# Reshaping a minibinder against a Microviridae nonstructural protein

The target is a nonstructural protein, or possibly one domain of it, from an unclassified member of the Microviridae. The site addressed by our 92-residue minibinder spans a helix face, a strand, a short helical stretch and the C-terminal tail.

Target sequence: MILQIFSVRDVQAEAFMQPFFAPAIGAALRSLTDAVNDEKHEFSKHSSDYTLYHLGSFDDNTGMVIPEDTPKRIISCLELVMKTTN

Starting binder: DLVEAFERIARIFREAARRIPFPKKERREYVEYVRKLERLVDELAELERRLEEAGGDEEKREDIKIAIEVAKFRIRQYIKALGRMIANALSQ

The two are predicted to dock like this:
């Protein structure tokens, strides 16, 4: 199976956070959206500081990691905020 | 065609704005979410067109495919939110 490798970049830390695997971009987006819209989560507090990137892929049959040439920007966490009234 | 299906769904939510007895504040939020849904569906349609036109440029195609998946995800999120708003309004 090919797993995708993602990371969230934190502009304030000027660093990529610990990478994580997901089977597809939709799974990463769902997890990130849940975090962004959870008021207790760090990502909800300064969502414009956090951006999702795709770093590469991992083939669990061969053990090979295939990196992107450069991290590929997917979406700012700010765009995943669902507006609430009040 | 997925775009056509999303366009039809957006029209249904748009038309429902008048028929559903939303409280004043909730109606404003509902209409704003319908506008966001409509813009995302238009964006998806444009992205699909751009993908067809990209030809053999693999980097450009990959970038467009990523944007398509993001748009589909966001469309589904707004559809869920709109459905919940209707359900809440009808239960009052």
């Amino acid at each position: 199976m090919i797993l995708q490798i993602f990371s969230v970049r934190d502009v304030q830390a000027e660093a990529f956070m610990q990478p994580f695997f997901a089977p597809a971009i939709g799974a990463a987006l769902r997890s990130l959206t849940d975090a962004v819209n959870d008021e207790k989560h760090e990502f909800s507090k300064h969502s414009s500081d956090y951006t999702l990137y795709h770093l590469g892929s991992f083939d669990d049959n061969t053990g090979m990691v295939i990196p992107e040439d450069t991290p590929k920007r997917i979406i700012s966490c700010l765009e995943l905020v669902m507006k609430t009234t009040n | 065609d997925l775009v056509e299906a999303f366009e039809r769904i957006a029209r249904i939510f748009r038309e429902a704005a008048r028929r559903i007895p939303f409280p004043k504040k909730e109606r404003r939020e509902y209409v704003e979410y319908v506008r966001k849904l409509e813009r995302l569906v238009d964006e998806l349609a444009e992205l699909e067109r751009r993908l067809e036109e990209a030809g053999g440029d693999e980097e450009k195609r990959e970038d467009i495919k990523i944007a398509i998946e993001v748009a589909k995800f966001r469309i589904r999120q707004y559809i869920k939110a709109l459905g919940r708003m209707i359900a809440n309004a009808l239960s009052q």

The binder's third helix runs across the site, while its second helix lies beside the tail. Every structure and binding outcome here is computed, not measured. Each mutant is built on and compared with the working design, the best one so far.

## Y33F

Problem: Is the prediction a gain, a loss or no change from Y33F?

Solution: No change. Tyr33, on the binder's second helix, rests against target Met82 and hydrogen-bonds to the backbone of Lys83. Phenylalanine gives up that bond but lies against both residues, suggesting that the hydroxyl is dispensable. The working design keeps tyrosine.

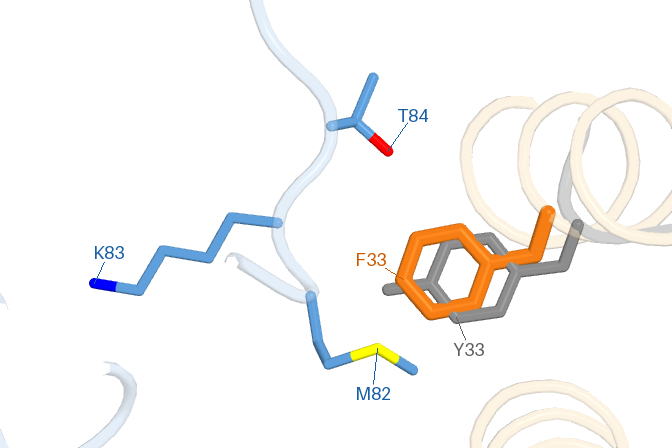
Y33F, with the old side chain in gray, the new one in orange and target Met82, Lys83 and Thr84 in blue. In every panel, a dashed line is a polar contact in that particular model; the discussion ignores those that don't recur across predictions.

## F73M

Problem: Is F73M expected to enhance or reduce affinity?

Solution: It is expected to reduce it sharply. Phe73, on the binder's third helix, covers Leu29, Arg30 and Thr33 of the target helix. The mutant cannot be placed reliably, so its contacts are unknown, but flexible methionine may be a poor substitute for a flat, rigid ring.

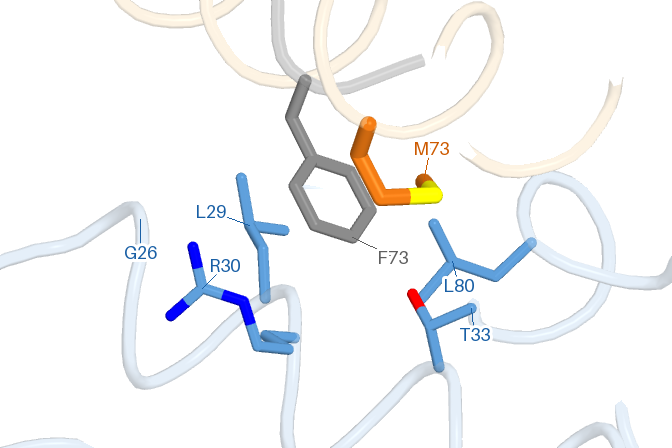
F73M beside target Leu29, Arg30 and Thr33.

## Y33I

Problem: What is the expected affinity change for Y33I?

Solution: A decrease. Where the binder's tyrosine reaches target Met82 and Lys83, isoleucine makes no lasting contact. It is hydrophobic, but probably too short to span the gap to the tail.

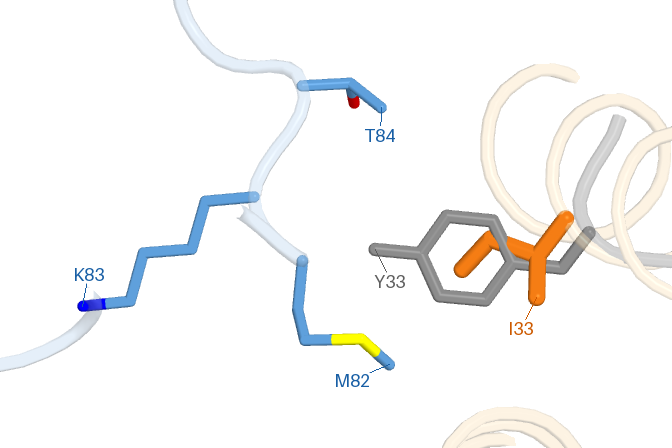
Y33I near target Met82, Lys83 and Thr84.

## K25L

Problem: Does predicted binding get worse or better with K25L?

Solution: Most likely neither. Lys25, on the binder's second helix, leans on target Thr85, while leucine finds no consistent partner. That contact near the tip of the tail seems to be worth little. Lysine stays.

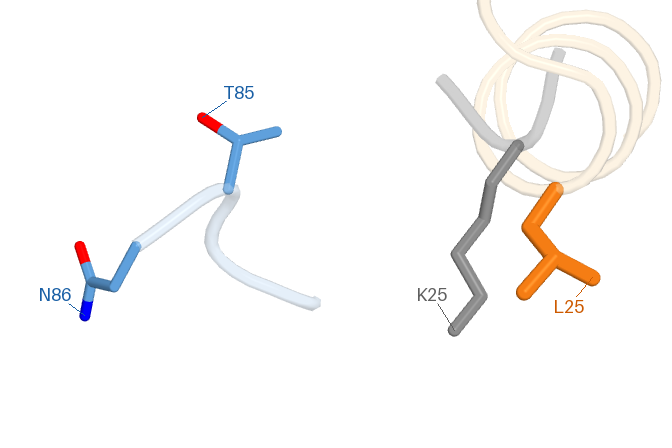
K25L with target Thr85 and Asn86.

## E29L

Problem: Does E29L improve or worsen modelled binding?

Solution: It improves it. Glu29, on the binder's second helix, only grazes target Lys83 and Thr84. Leucine settles against Lys83 and Thr85, and binder Glu26 now meets Thr85 too. A nonpolar side chain plausibly suits the carbon-rich parts of lysine and threonine. E29L joins the working design.

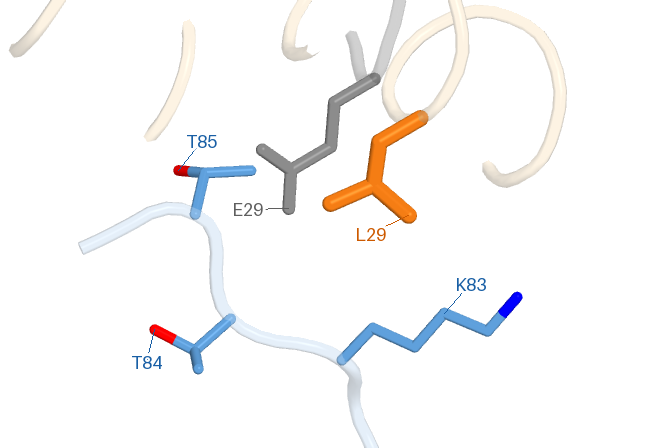
E29L alongside target Lys83, Thr84 and Thr85.

## F73H

Problem: What, in short, is the predicted consequence of F73H?

Solution: Reduced binding. Histidine keeps the binder's packing against target Leu29 and Arg30, and trades packing against Thr33 for a hydrogen bond to it. In this setting, the bond apparently does not make up for a smaller, more polar ring.

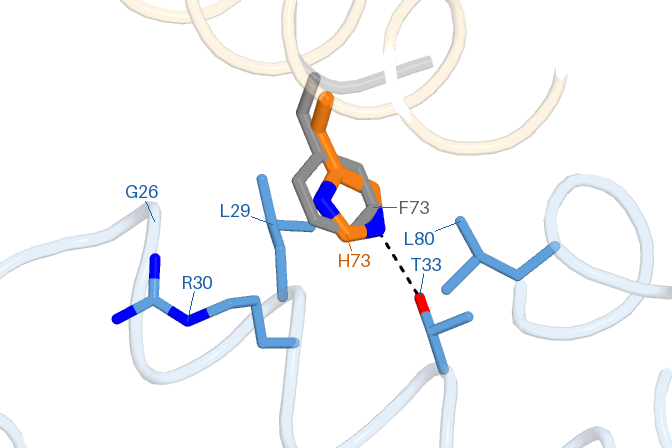
F73H facing target Leu29, Arg30 and Thr33.

## E69V+F73S

Problem: Should we expect a gain, a loss or no change from E69V+F73S?

Solution: A large loss. On the binder's third helix, Glu69 ordinarily touches target Ile25, next to the patch under binder Phe73. The mutant has no dependable docked structure. Losing the ring is a plausible cause, though the two mutations cannot be separated.

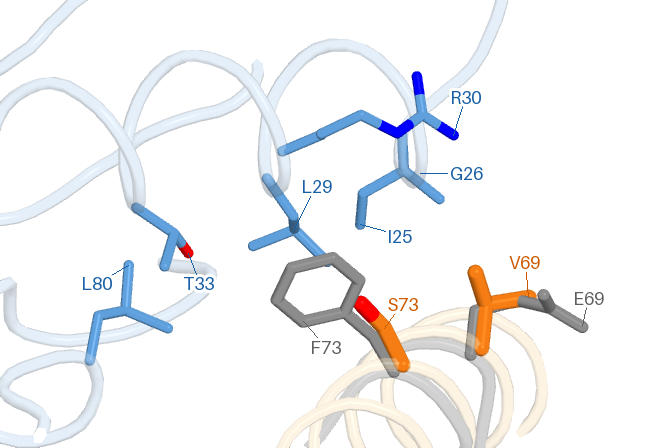
E69V+F73S laid onto the earlier design's pose, with target Ile25, Leu29, Arg30 and Thr33.

## Y33V

Problem: Is Y33V expected to be affinity-enhancing or affinity-reducing?

Solution: Expected to be strongly reducing. Valine loses tyrosine's hold on target Met82 and Lys83 and merely brushes Thr84. Binder Glu26 and Leu29 also lose their tail contacts, which suggests that the ring helps hold the tail where its neighbours can reach it.

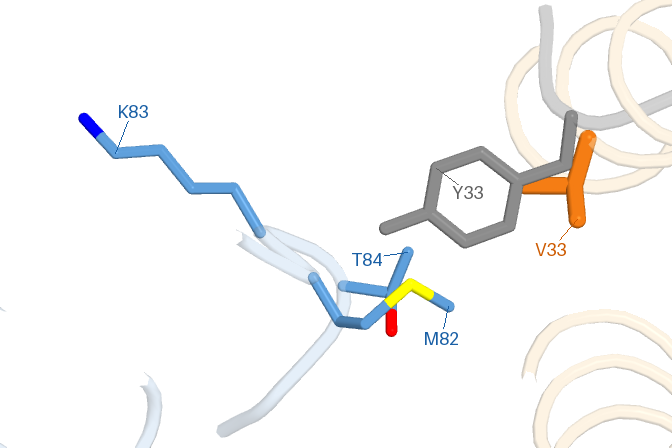
Y33V with target Met82, Lys83 and Thr84.

## R74A

Problem: What affinity change is expected for R74A?

Solution: A large decrease. Arg74, on the binder's third helix, forms a salt bridge with target Glu79 and a hydrogen bond to its backbone. Alanine's methyl group can do neither, which may be why the mutant's placement becomes uncertain.

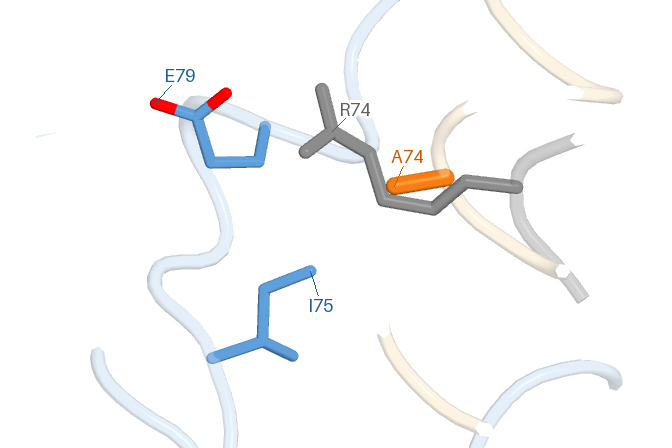
R74A next to target Ile75 and Glu79.

## E62D+F73V

Problem: Is binding predicted to get worse or better with E62D+F73V?

Solution: Much worse, most likely. Glu62, on the binder's third helix, hardly reaches target Lys72, and the shorter aspartate has no stable contact. Binder Val73 keeps target Leu29 but loses Arg30 and Thr33. New packing by binder Tyr33, Val70 and Gln77 does not compensate. The missing ring is the likelier cause, although neither mutation is tested alone.

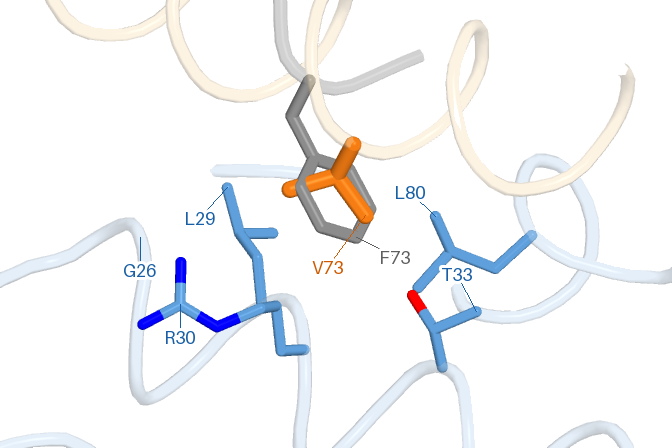
F73V opposite target Leu29, Arg30 and Thr33.

## I66V

Problem: Does I66V improve or worsen predicted binding?

Solution: Neither; it looks neutral. Ile66, on the binder's third helix, sits against Lys72 and Ile74 of the target strand. The smaller valine leaves both and just skims target Ile25, so this packing appears to contribute little. Isoleucine remains.

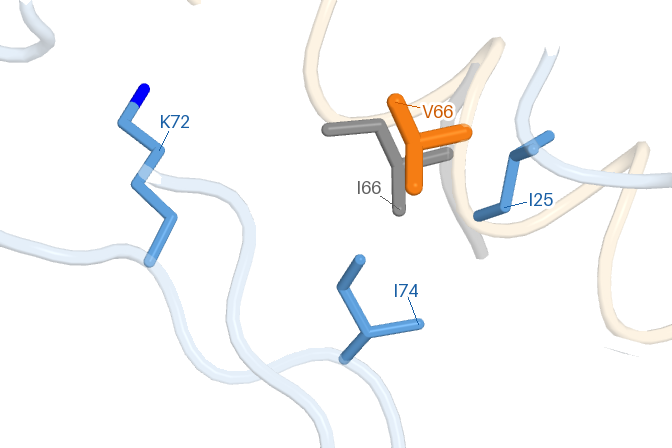
I66V among target Ile25, Lys72 and Ile74.

## E62K

Problem: How would you sum up the computed effect of E62K?

Solution: Essentially unaltered binding. The charge reversal replaces a glancing contact with target Lys72 by a salt bridge to target Glu68, and binder Glu59 pairs with Lys72. These bridges bring no evident benefit, perhaps because water competes well for the charges. The mutation is not carried forward.

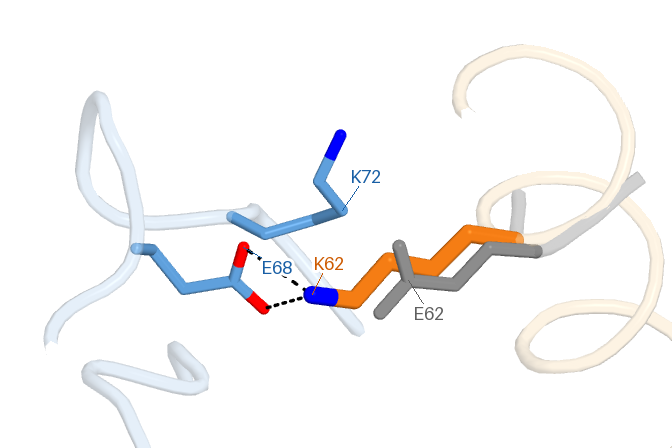
E62K with target Glu68 and Lys72.

## A81H

Problem: Gain, loss or no change in predicted affinity from A81H?

Solution: Gain. Ala81, on the binder's third helix, scarcely reaches target Met82. Histidine lies against it and hydrogen-bonds to the backbone of Lys83, while binder Tyr33 adds a bond to the backbone of target Val81. Binder Glu26 and Ile66 lose their packing, but the closer fit to the tail seems to outweigh that. Loops often leave backbone groups free for such bonds. A81H enters the working design.

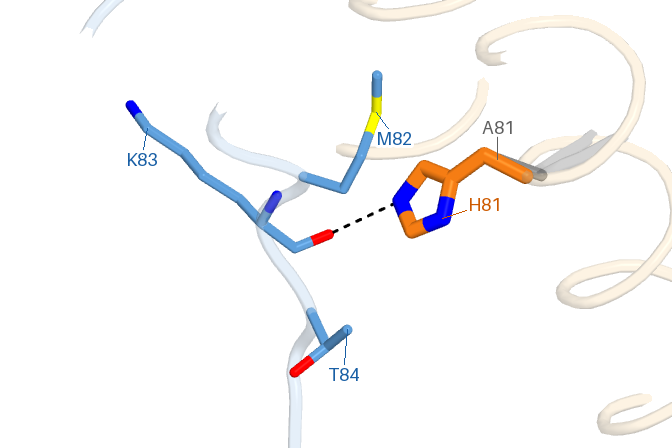
A81H beside target Met82, Lys83 and Thr84.

## R74N+Y78Q

Problem: Should R74N+Y78Q enhance or reduce affinity?

Solution: It is expected to reduce it greatly. In the working design, Arg74 lies against target Ile75 and pairs with Glu79, while binder Tyr78, a turn further along, contacts target Met82. No trustworthy arrangement emerges for the mutant. Losing the charge would fit the R74A result, but losing the ring may contribute too.

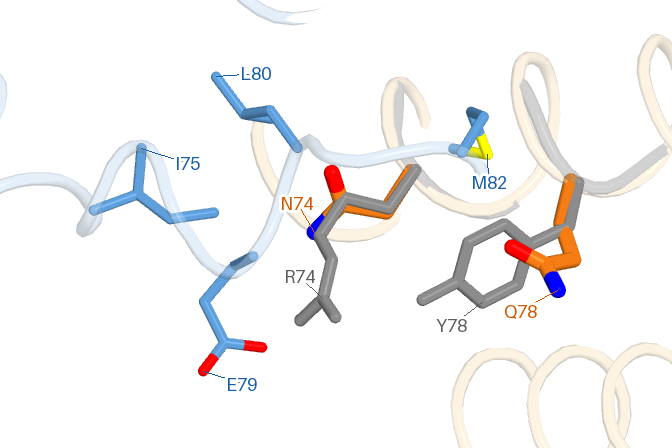
R74N+Y78Q laid onto the earlier design's pose, with target Ile75, Glu79 and Met82.

## Q77R+H81S

Problem: What is the expected affinity change for Q77R+H81S?

Solution: A steep decrease. Gln77, on the binder's third helix, only brushes target Thr33 and Met82, whereas arginine presses on both and bonds to the backbone of target Leu80. Serine, however, surrenders binder His81's grip on the tail. Binder Tyr33 also loses its bond to target Val81, and binder Arg74 leaves target Ile75, though binder Glu26 and Ile66 regain contacts. Losing histidine may hurt, but a cost from the bulky arginine cannot be excluded.

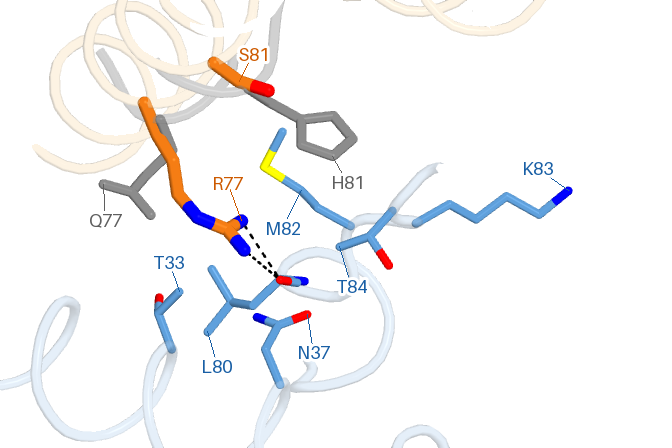
Q77R+H81S around target Thr33, Leu80, Met82 and Lys83.

## L29I+Y33R

Problem: Does modelled binding get worse or better with L29I+Y33R?

Solution: Far worse, most likely. Binder Leu29 spans target Lys83, Thr84 and Thr85, but isoleucine reaches only Thr85. Binder Arg33 retains tyrosine's contact with target Met82 and its bond to Lys83, yet loses the Lys83 packing and the Val81 bond. Binder His81 loses its backbone bond too, and contacts along the target strand shift. A looser fit to the tail is a reasonable explanation, with either mutation or both responsible.

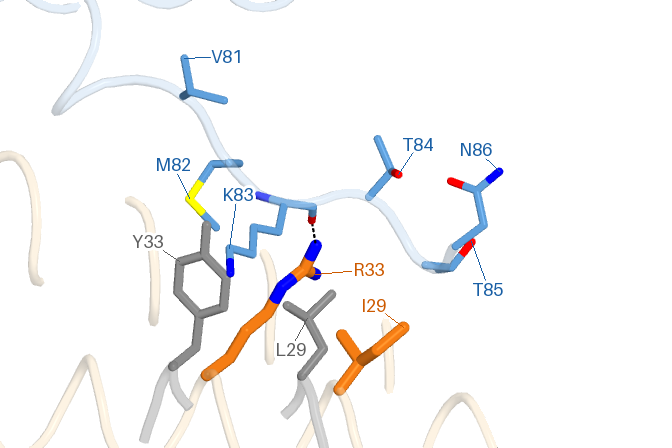
L29I+Y33R along target Val81, Met82, Lys83, Thr84 and Thr85.

## F73H+Y78H

Problem: Is F73H+Y78H predicted to improve or worsen binding?

Solution: To improve it. Like phenylalanine, binder His73 rests on target Leu29 and Arg30, and it also hydrogen-bonds to Thr33 and the Leu29 backbone. Binder His78 keeps tyrosine's contact with target Met82. Binder Glu26 and Gln77 gain packing on target Thr85 and Thr33 respectively, while binder Tyr33 loses its bond to target Val81.

F73H alone lowers predicted affinity in an earlier design that lacks His81, so its effect may depend on its neighbours, or Y78H may supply the benefit. Neither can take sole credit, and both join the working design.

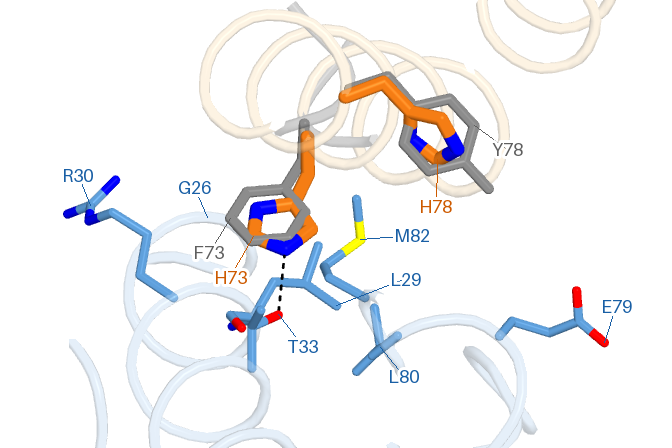
F73H+Y78H with target Leu29, Arg30, Thr33 and Met82.

## D63E+H73P

Problem: In brief, what is the predicted consequence of D63E+H73P?

Solution: Greatly reduced binding. Asp63, on the binder's third helix, forms a salt bridge with target Lys72, and binder His73 holds the target helix. The mutant's position is too uncertain to read contacts from. Glutamate preserves the charge, whereas proline removes the aromatic ring and tends to disrupt helices, making it the likelier, though unproven, cause.

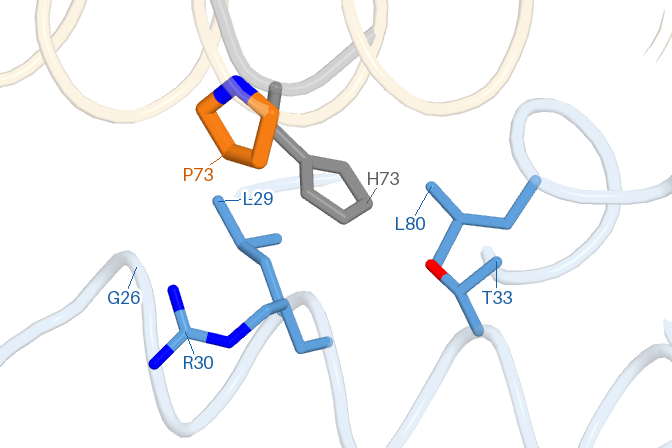
H73P laid onto the earlier design's pose, with target Leu29, Arg30 and Thr33.

## The final design: E29L+F73H+Y78H+A81H

The best design carries E29L+F73H+Y78H+A81H. It is predicted to bind far better than the starting binder, and its interface is modelled with confidence.

Final binder: DLVEAFERIARIFREAARRIPFPKKERRLYVEYVRKLERLVDELAELERRLEEAGGDEEKREDIKIAIEVAKHRIRQHIKHLGRMIANALSQ

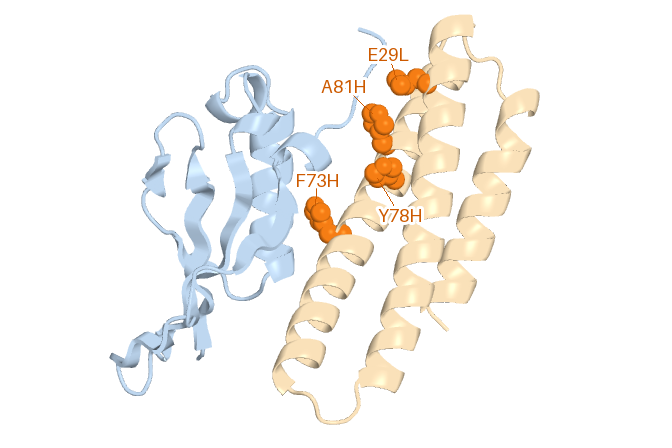
The whole final complex, with the target in pale blue, the binder in pale orange and side chains that differ from the start as orange spheres.

## What this target wants from a binder

Against the target helix, the predictions favor a flat aromatic ring at binder position 73: phenylalanine, or histidine in the company of His78 and His81. Next door, they favor Arg74, whose long, positive side chain reaches target Glu79.

Along the target's tail, they favor tyrosine or phenylalanine at binder position 33, leucine at 29 and histidine at 81, together offering packing surface and hydrogen bonds to the backbone. Every working design also has a ring at binder position 78, against target Met82. Binder positions 25, 62 and 66 look more forgiving, at least for the substitutions tried.

The predictions argue against short, branched side chains at binder position 33, nonaromatic ones at 73, and removing Arg74. They also caution against chasing individual bonds: an extra salt bridge or hydrogen bond need not raise computed affinity, especially when it comes at the cost of existing packing.